A nanobody against ribosomal RNA small subunit methyltransferase I

The target is the bacterial ribosomal RNA small subunit methyltransferase I, an enzyme that methylates 16S rRNA.

Target sequence: MLYIVATPIGNLGEITYRAVETLKSADAILCEDTRRTAVLLERYGIKKPLVSYQKFSEKEKSGYIADRLESGENLALVSDAGMPMVSDPGKILVDELIKRGLEYTVVSGPCAAINALVLSGQDTSAFCMCGFLPEKKSDRKRFMDRFRELTATLIFYSPPHNVRGDLEFLKAELGDRNASVVREISKLHEEVVRGNLADFPEFTVKGEFVIVVEGAKEKENALNALDVAEHVEKYIADGLGKMDAVKRVAADRSRPKSEIYAEYEKSIKKK

Starting nanobody: EVQLVESGGGLVQAGGSLRLSCVASGITISDNEMAWYRQPPGNERDWVATITDEFARYADSVKGRFTVSRDNAKNTLYLQMNSLEPEDTATYYCWDATNLIWGQGTLVTVSS

Modelled complex:
């Protein structure tokens, strides 16, 4: 069975008891950087075979990992920090497991995107993890087409060498929106800077960053500005029957059909 | 130029032993993740064993009977196969999982 295991994002005390037990019982641990992972695991008294599993070799290694699982091994997958697969190295592997009917599960734990969302003070009721902005300028605008109009809170990962440029780009694409920059989550120097993208405050450019941006405002239906009779007549002119037009106006305005009908009938009798 | 060449295959009776060798040229394998695979006649390749730095792992079907090791001075990977069974009949392949390079294979036939 494959266990997808979250690891700490800055504070070693944030590892779960289940994560430690799972890593200790695994036959091998899949990781991005075997040296970095070995150092981390030593802090918890864990010594296990490490198998490199990186995005550039993911396709070739997914079959090999699946073969070992079919042969009876229990394997754990970790990333450099936090919840695996948020940065996408496990998708090809999970596809292969599903194709072969092999089981996998997730061991709960730290996720920088969720920490940053809560720390940001932005609306948490709906959010979208957008990932990293593309390196190429030509790709960035098309990338943002997916998110620009979402009313959900937007979450971006940003490395320190890109964070200023990423903010300038987001300012240009999203404009007047509240945003937060969250630095060094769960570490000694954790910092949250809140402001507006249009005139964002100064902040320390050091360490790992998460940018959290307010979602788009909901657009009003422009037809709701008409009086009820004009609104109904607009749909009749578009080819709807009277009762279908009344029903559509009621839906547009979130009002009962009977009220719209009565208001419409009243207005045409005076004329 | 870069090659993994297996040798040591052959015909052996059930209960016997063989040692396979995989000699690398054009690359150094001393710190690499190295694996053995086998392909039984008419079947797909199966994982047999993996060696990393100080650890070795085995498929359940060979555990306790096979031992993977390497000699860094000779740039060579080994598979010691003991208590061989007819089900172990296959072409055995060396794989460098770090560099994604396959050997050409060596045939092992275990007769009953």
């Amino acid at each position: 069975m494959l266990y997808i295991v979250a690891t700490p994002i800055g504070n070693l005390g944030e590892i779960t008891y289940r994560a430690v037990e799972t890593l200790k019982s695994a036959d091998a641990i899949l990781c991005e950087d075997t040296r970095r992972t070995a150092v981390l695991l030593e802090r918890y008294g864990i010594k296990k075979p490490l198998v490199s599993y990186q995005k550039f070799s993911e396709k070739e290694k997914s079959g090999y990992i699946a073969d070992r699982l079919e042969s009876g091994e229990n394997l754990a997958l970790v990333s450099d920090a936090g919840m695996p697969m948020v940065s996408d190295p496990g998708k090809i592997l999970v596809d292969e497991l599903i194709k072969r009917g092999l089981e996998y599960t997730v061991v709960s734990g730290p996720c920088a995107a969720i920490n940053a969302l809560v720390l940001s003070g932005q609306d948490t009721s709906a959010f979208c993890m957008c990932g990293f902005l593309p390196e190429k300028k030509s790709d960035r605008k098309r990338f943002m087409d997916r998110f620009r109009e979402l009313t959900a809170t937007l979450i971006f990962y940003s490395p320190p060498h890109n964070v200023r440029g990423d903010l300038e780009f987001l300012k240009a694409e999203l404009g007047d929106r509240n945003a937060s920059v969250v630095r060094e989550i769960s570490k000694l120097h954790e910092e949250v800077v809140r402001g507006n993208l249009a005139d964002f405050p100064e902040f320390t450019v050091k360490g790992e960053f998460v940018i959290v941006v307010e979602g788009a405002k909901e657009k009003e239906n422009a037809l709701n500005a008409l009086d009820v009779a004009e609104h109904v007549e607009k749909y009749i002119a578009d080819g709807l029957g009277k009762m279908d037009a009344v029903k559509r106006v009621a839906a547009d305005r979130s009002r009962p059909k009977s009220e719209i009908y009565a208001e419409y009938e009243k207005s045409i009798k005076k004329k | 130029e870069v090659q993994l060449v297996e040798s040591g295959g052959g015909l052996v009776q059930a209960g016997g032993s063989l040692r396979l060798s995989c000699v690398a040229s054009g690359i150094t394998i001393s710190d690499n993740e190295m694996a053995w695979y086998r392909q039984p006649p008419g079947n797909e390749r199966d994982w047999v064993a993996t060696i990393t730095d100080e650890f070795a792992r085995y498929a359940d079907s060979v555990k306790g009977r096979f031992t993977v090791s390497r000699d860094n001075a000779k740039n060579t990977l080994y598979l010691q196969m003991n208590s061989l069974e007819p089900e172990d009949t296959a072409t055995y392949y060396c794989w460098d999982a770090t560099n994604l390079i396959w050997g050409q294979g060596t045939l092992v036939t275990v007769s009953s």

The site combines a helical face of the target, carrying E60, K61, Y64, D67, R68 and S71, with the strand residues L50 and V51 and the loop residues D27, K47, K48, P49, S57, G72 and E73. Numbering runs sequentially along each chain and follows no antibody scheme. All structures and binding changes here are computed, and none has been confirmed by measurement.

In the starting model, the nanobody's E33, Y37, W47, T50 and W95 gather around target Y64. Its CDR2 reaches the loops around target D27 and P49, while L100 in CDR3 rests against target S57 and E60.

1. The D53->G + A56->I variant is built from the starting design and is predicted to be the weaker binder. Neither CDR2 residue has a steady target contact beforehand, and the variant cannot be placed reliably, so contacts do not explain the loss. Glycine's flexibility or isoleucine's bulk might alter the loop's shape.

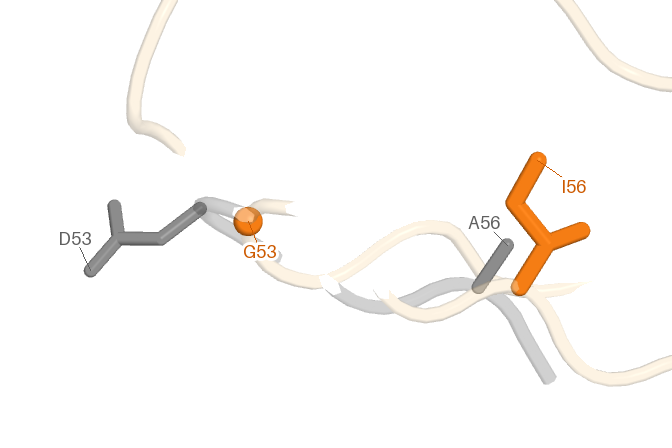
D53->G + A56->I, with no target residue near enough to draw; close-ups show old side chains in gray, new ones in orange and target residues in blue. Dashes in these pictures mark polar contacts in a single prediction; the text counts only contacts that most of the models share.

2. R57->I + W95->T seems, in the prediction, to hurt binding badly. Binder R57 in CDR2 forms salt bridges with target D27 and E73, though it also sits near the like charge of R68. W95 in CDR3 lies against target Y64. Isoleucine offers no polar group and threonine little surface, so either could account for the lack of a dependable model.

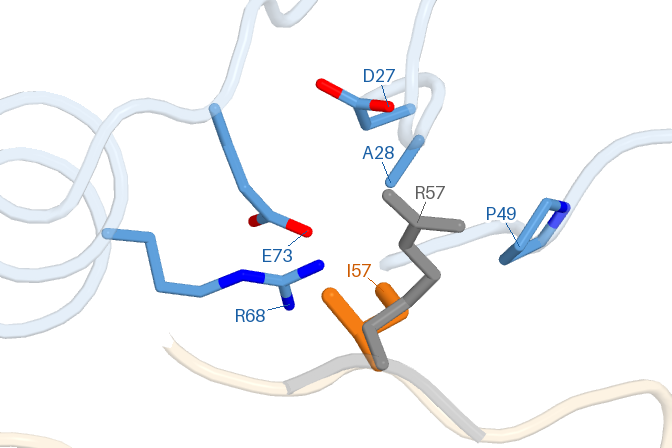
R57->I laid onto the earlier design's pose, with target D27, A28, P49, R68 and E73.

3. With W95->K + A97->L, computed binding drops sharply and no clear binding mode emerges. Lysine replaces the aromatic contact with target Y64 by a positive charge near target K61. Leucine adds bulk in CDR3 where alanine just grazes K61. Both are plausible liabilities, and the starting design remains the current lead.

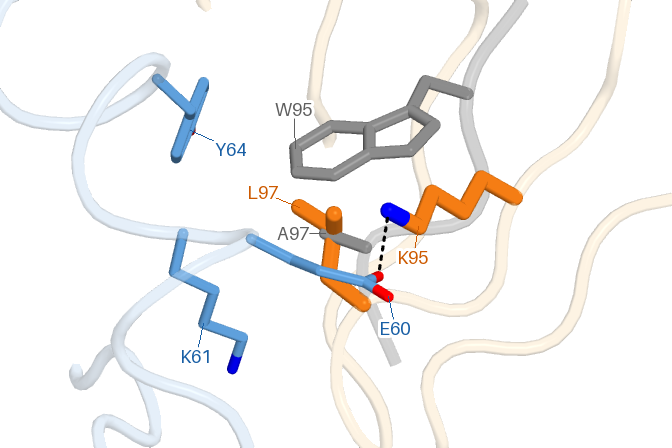
W95->K + A97->L beside target E60, K61 and Y64.

4. The E33->L + R57->L variant is expected to bind far more weakly than the current lead. E33 in CDR1 pairs with target K61 and both touches and hydrogen-bonds to Y64. Leucine can make neither this salt bridge nor those of R57, and I suspect that two greasy side chains suit this charged surface poorly. The variant's placement is uncertain.

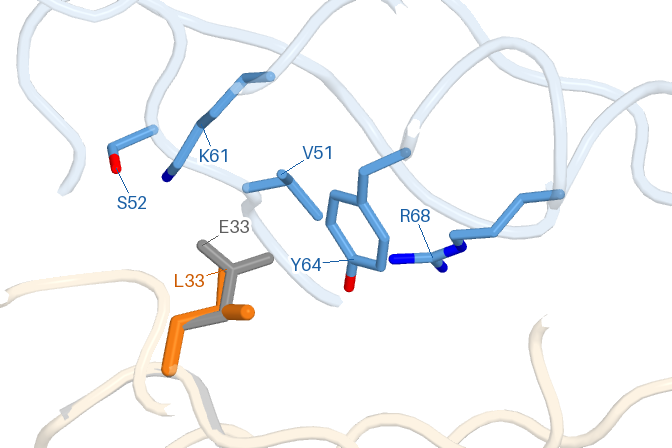
E33->L laid onto the earlier design's pose, with target V51, S52, K61, Y64 and R68.

5. F55->V + R57->I appears very damaging to modelled binding. The ring of F55, in CDR2, lies across target K47, K48 and P49, where proline and the aliphatic stems of the lysines offer a nonpolar patch. Valine probably covers too little of it, but position 57 also loses its polar group, and there is no trustworthy complex to separate the effects.

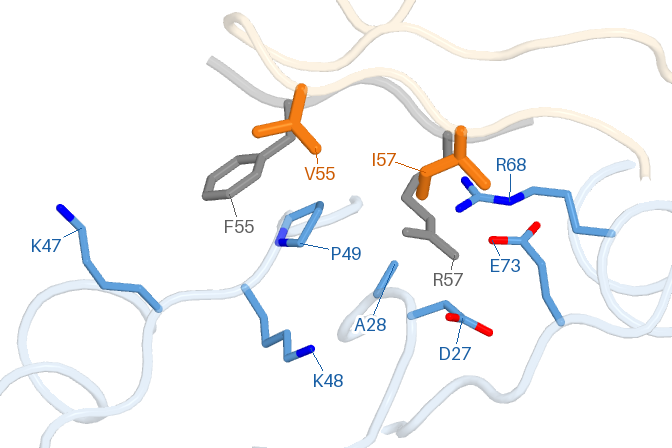
F55->V + R57->I with target D27, A28, K47, K48, P49, R68 and E73.

6. For T52->Q + R57->S, predicted binding increases, and the variant becomes the current lead. In CDR2, T52 only brushes target P49 and L50, whereas the longer glutamine hydrogen-bonds to the L50 backbone. Binder S57 gives up arginine's salt bridges but hydrogen-bonds to target R68 and E73, without bringing positive charge near R68. A neutral polar residue may suit these mixed charges better, although the two substitutions share the credit.

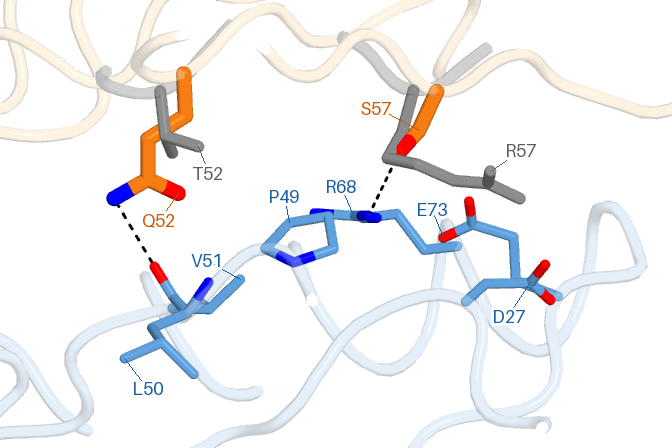
T52->Q + R57->S with target D27, P49, L50, V51, R68 and E73.

7. Built from this new lead, E33->K + S57->T is much the weaker binder by prediction and has no well-defined position on the target. In the lead, E33 forms salt bridges with both target K61 and R68 and contacts V51 and Y64. Lysine would turn that attraction into repulsion. This seems the likelier cause, since threonine keeps serine's hydroxyl, though its extra methyl group may also matter.

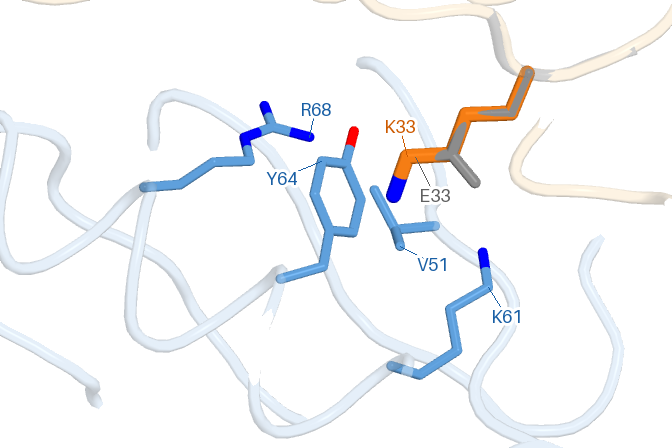
E33->K laid onto the earlier design's pose, with target V51, K61, Y64 and R68.

8. F55->M + A59->Q seems to weaken computed binding. Methionine keeps the contacts with target K48 and P49 but loses K47, while glutamine in CDR2 skims target S71 just as alanine does. Elsewhere, binder E54 loses its salt bridge to K47, and binder D60 its backbone hydrogen bond to S71. A flexible chain may brace this edge less well than a flat ring.

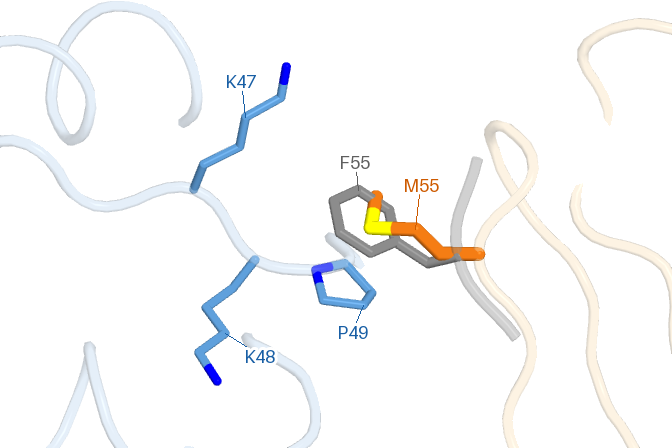
F55->M against target K47, K48 and P49.

9. F55->M + A97->Y gives a large decrease in expected binding, with no credible docked arrangement. Methionine also features in the milder loss of step 8, so the extra damage may come from tyrosine. Its ring could crowd the spot where binder A97 lightly meets target K61.

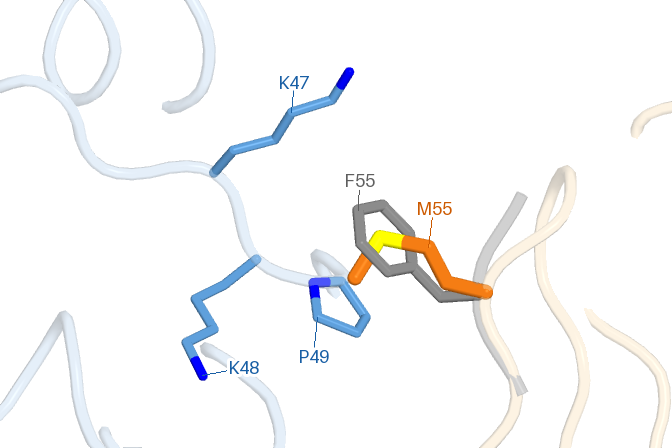
F55->M laid onto the earlier design's pose, with target K47, K48 and P49.

10. The A56->I + S57->N variant is predicted to be the stronger binder and is carried forward. Binder N57 keeps a hydrogen bond to target E73 and trades the one to R68 for one to the D27 backbone. The design improves even though binder E54 loses its salt bridge to K47. Isoleucine, like alanine, makes no steady contact, so the amide is the more obvious explanation, but an indirect effect on the loop remains possible.

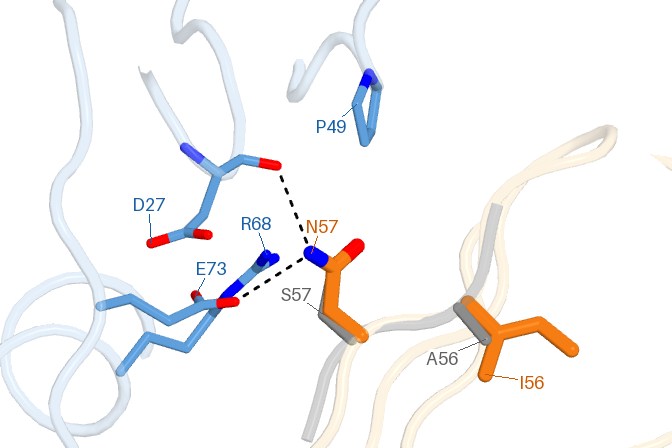
A56->I + S57->N with target D27, P49, R68 and E73.

11. F55->V + A59->E looks severely harmful to modelled binding and yields no reliable complex. Valine again shrinks the side chain covering target K48 and P49. Glutamate puts a charge where alanine hardly reaches target S71, and the nearby target E73 might repel it.

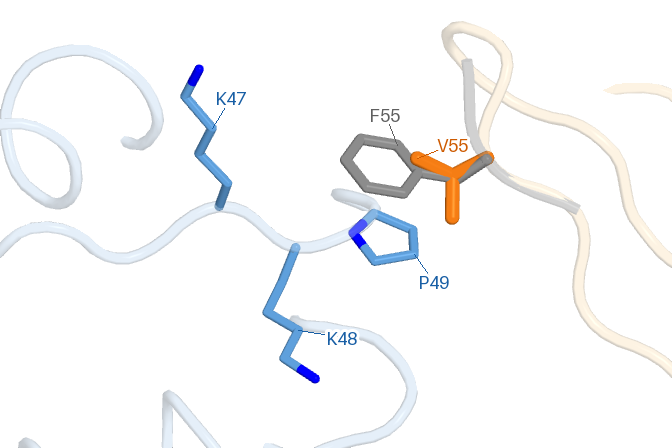
F55->V laid onto the earlier design's pose, with target K47, K48 and P49.

12. With F55->L + L100->F, predicted binding falls steeply. Leucine preserves the hydrophobic character facing target K48 and P49 but not the flat ring, while phenylalanine enlarges the CDR3 residue lying against target S57 and E60. The variant's placement is too uncertain to show which is responsible.

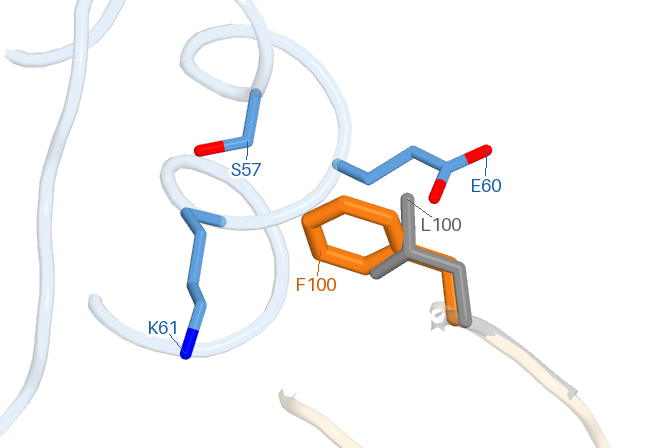
L100->F beside target S57, E60 and K61.

13. The N57->R + L100->V variant is computed to bind far more weakly, with no settled orientation. Arginine displaces the amide that bonds to target D27 and E73, and presumably restores the repulsion with R68. The starting design accommodates arginine here, however, so valine's shorter reach toward target S57 and E60 may well contribute.

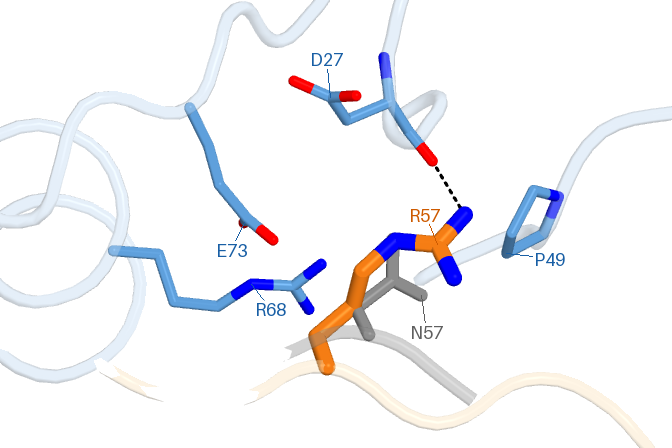
N57->R with target D27, P49, R68 and E73.

14. A59->Y + A97->Q seems to cost a great deal of predicted binding. The two alanines make only glancing contacts, with target S71 and K61 respectively, and the enlarged variant cannot be positioned convincingly. A light contact need not mean spare room, and these residues may sit too close to the target for larger side chains.

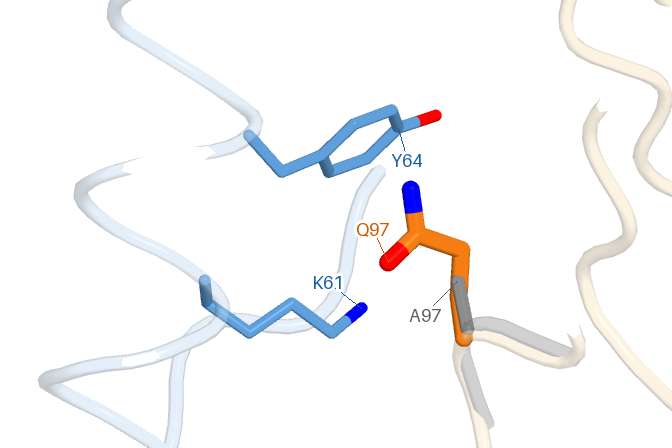
A97->Q laid onto the earlier design's pose, with target K61 and Y64.

15. For T50->G + F55->Y, expected binding decreases greatly and the modelled complex is unreliable. Glycine removes the CDR2 hydroxyl that hydrogen-bonds to target Y64 and may loosen the backbone. Tyrosine keeps a ring for target K48 and P49 but adds a hydroxyl. The pairing leaves open whether tyrosine alone would be tolerated.

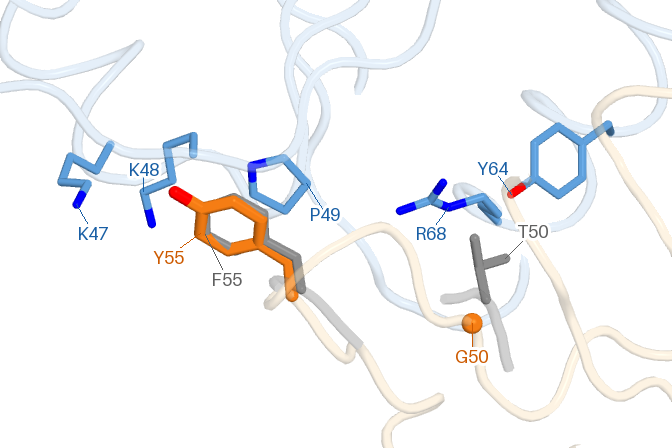
T50->G + F55->Y with target K47, K48, P49, Y64 and R68.

16. The I56->A + L100->F variant is the stronger binder in the prediction and becomes the current lead. Position 56 returns to alanine, still without steady contact. F100 keeps leucine's contacts with target S57 and E60 and extends to K61, so broader packing is a reasonable explanation. This also casts suspicion on F55->L in step 12, although position 56 differs between those variants.

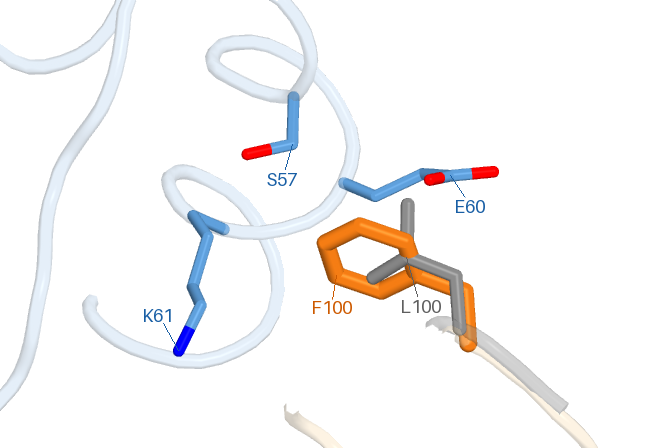
L100->F against target S57, E60 and K61.

17. A59->N + F100->S appears to hurt computed binding, and the current lead stays. Serine hydrogen-bonds to target E60, which also gains packing from binder W95 and a hydrogen bond from W102. Asparagine sits more closely against target S71. However, the ring's contacts with target S57 and K61 disappear, as does the backbone bond between binder D60 and S71. The new contacts apparently do not repay those losses.

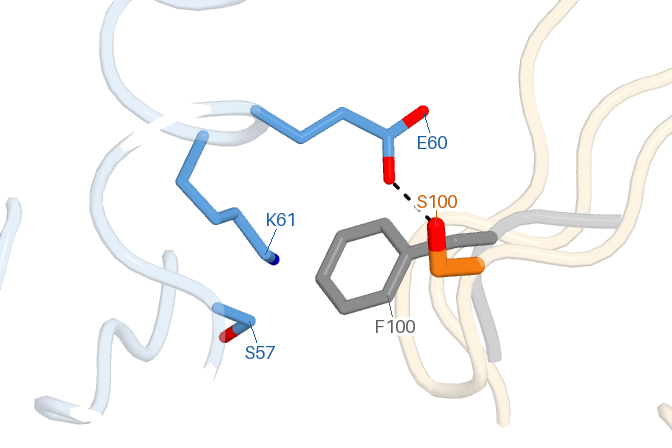
F100->S beside target S57, E60 and K61.

The best design overall comes from step 16 and differs from the start by T52->Q + R57->N + L100->F. It is predicted to bind far better than the starting nanobody, with moderate confidence in the modelled interface.

Final nanobody: EVQLVESGGGLVQAGGSLRLSCVASGITISDNEMAWYRQPPGNERDWVATIQDEFANYADSVKGRFTVSRDNAKNTLYLQMNSLEPEDTATYYCWDATNFIWGQGTLVTVSS

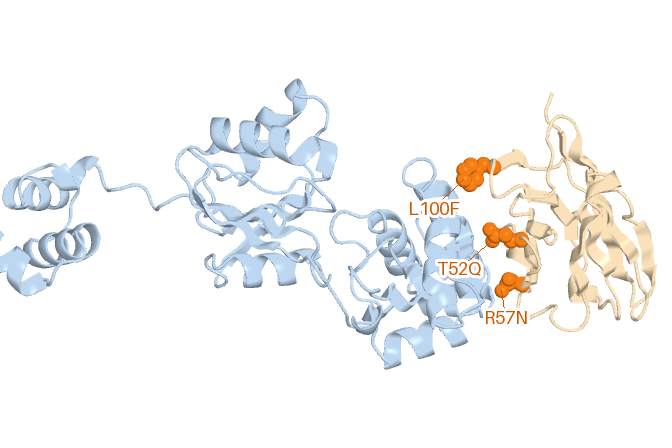
The whole final complex, with the target in pale blue, the binder in pale orange and side chains that differ from the start as orange spheres.

The predictions favor a binder built around target Y64, with the framework aromatics Y37 and W47 and the CDR3 residue W95 against its ring, and T50 hydrogen-bonded to it. Y37 also bonds to target D67, and W47 covers R68, S71 and E73. Binder position 33 is best left acidic, to pair with target K61 and R68.

Around that core, the models prefer neutral polar groups in CDR2: glutamine at 52 for the target L50 backbone, and asparagine at 57 for the D27 backbone and E73. They favor phenylalanine at both edges, at 55 over target K47, K48 and P49, and at 100 over target S57, E60 and K61. Small residues look safest at binder 59 and 97. In the final model, binder D60 makes a backbone hydrogen bond to target S71, while A97 makes one to K61 and touches Y64.

Every substitution was tested in a pair, so the cautions are inferences. The predictions argue against leucine or lysine at binder position 33, aliphatic residues at 55 or 57, glycine at 50 or 53, loss of the ring at 95, bulk at 59 or 97, and a small side chain at 100.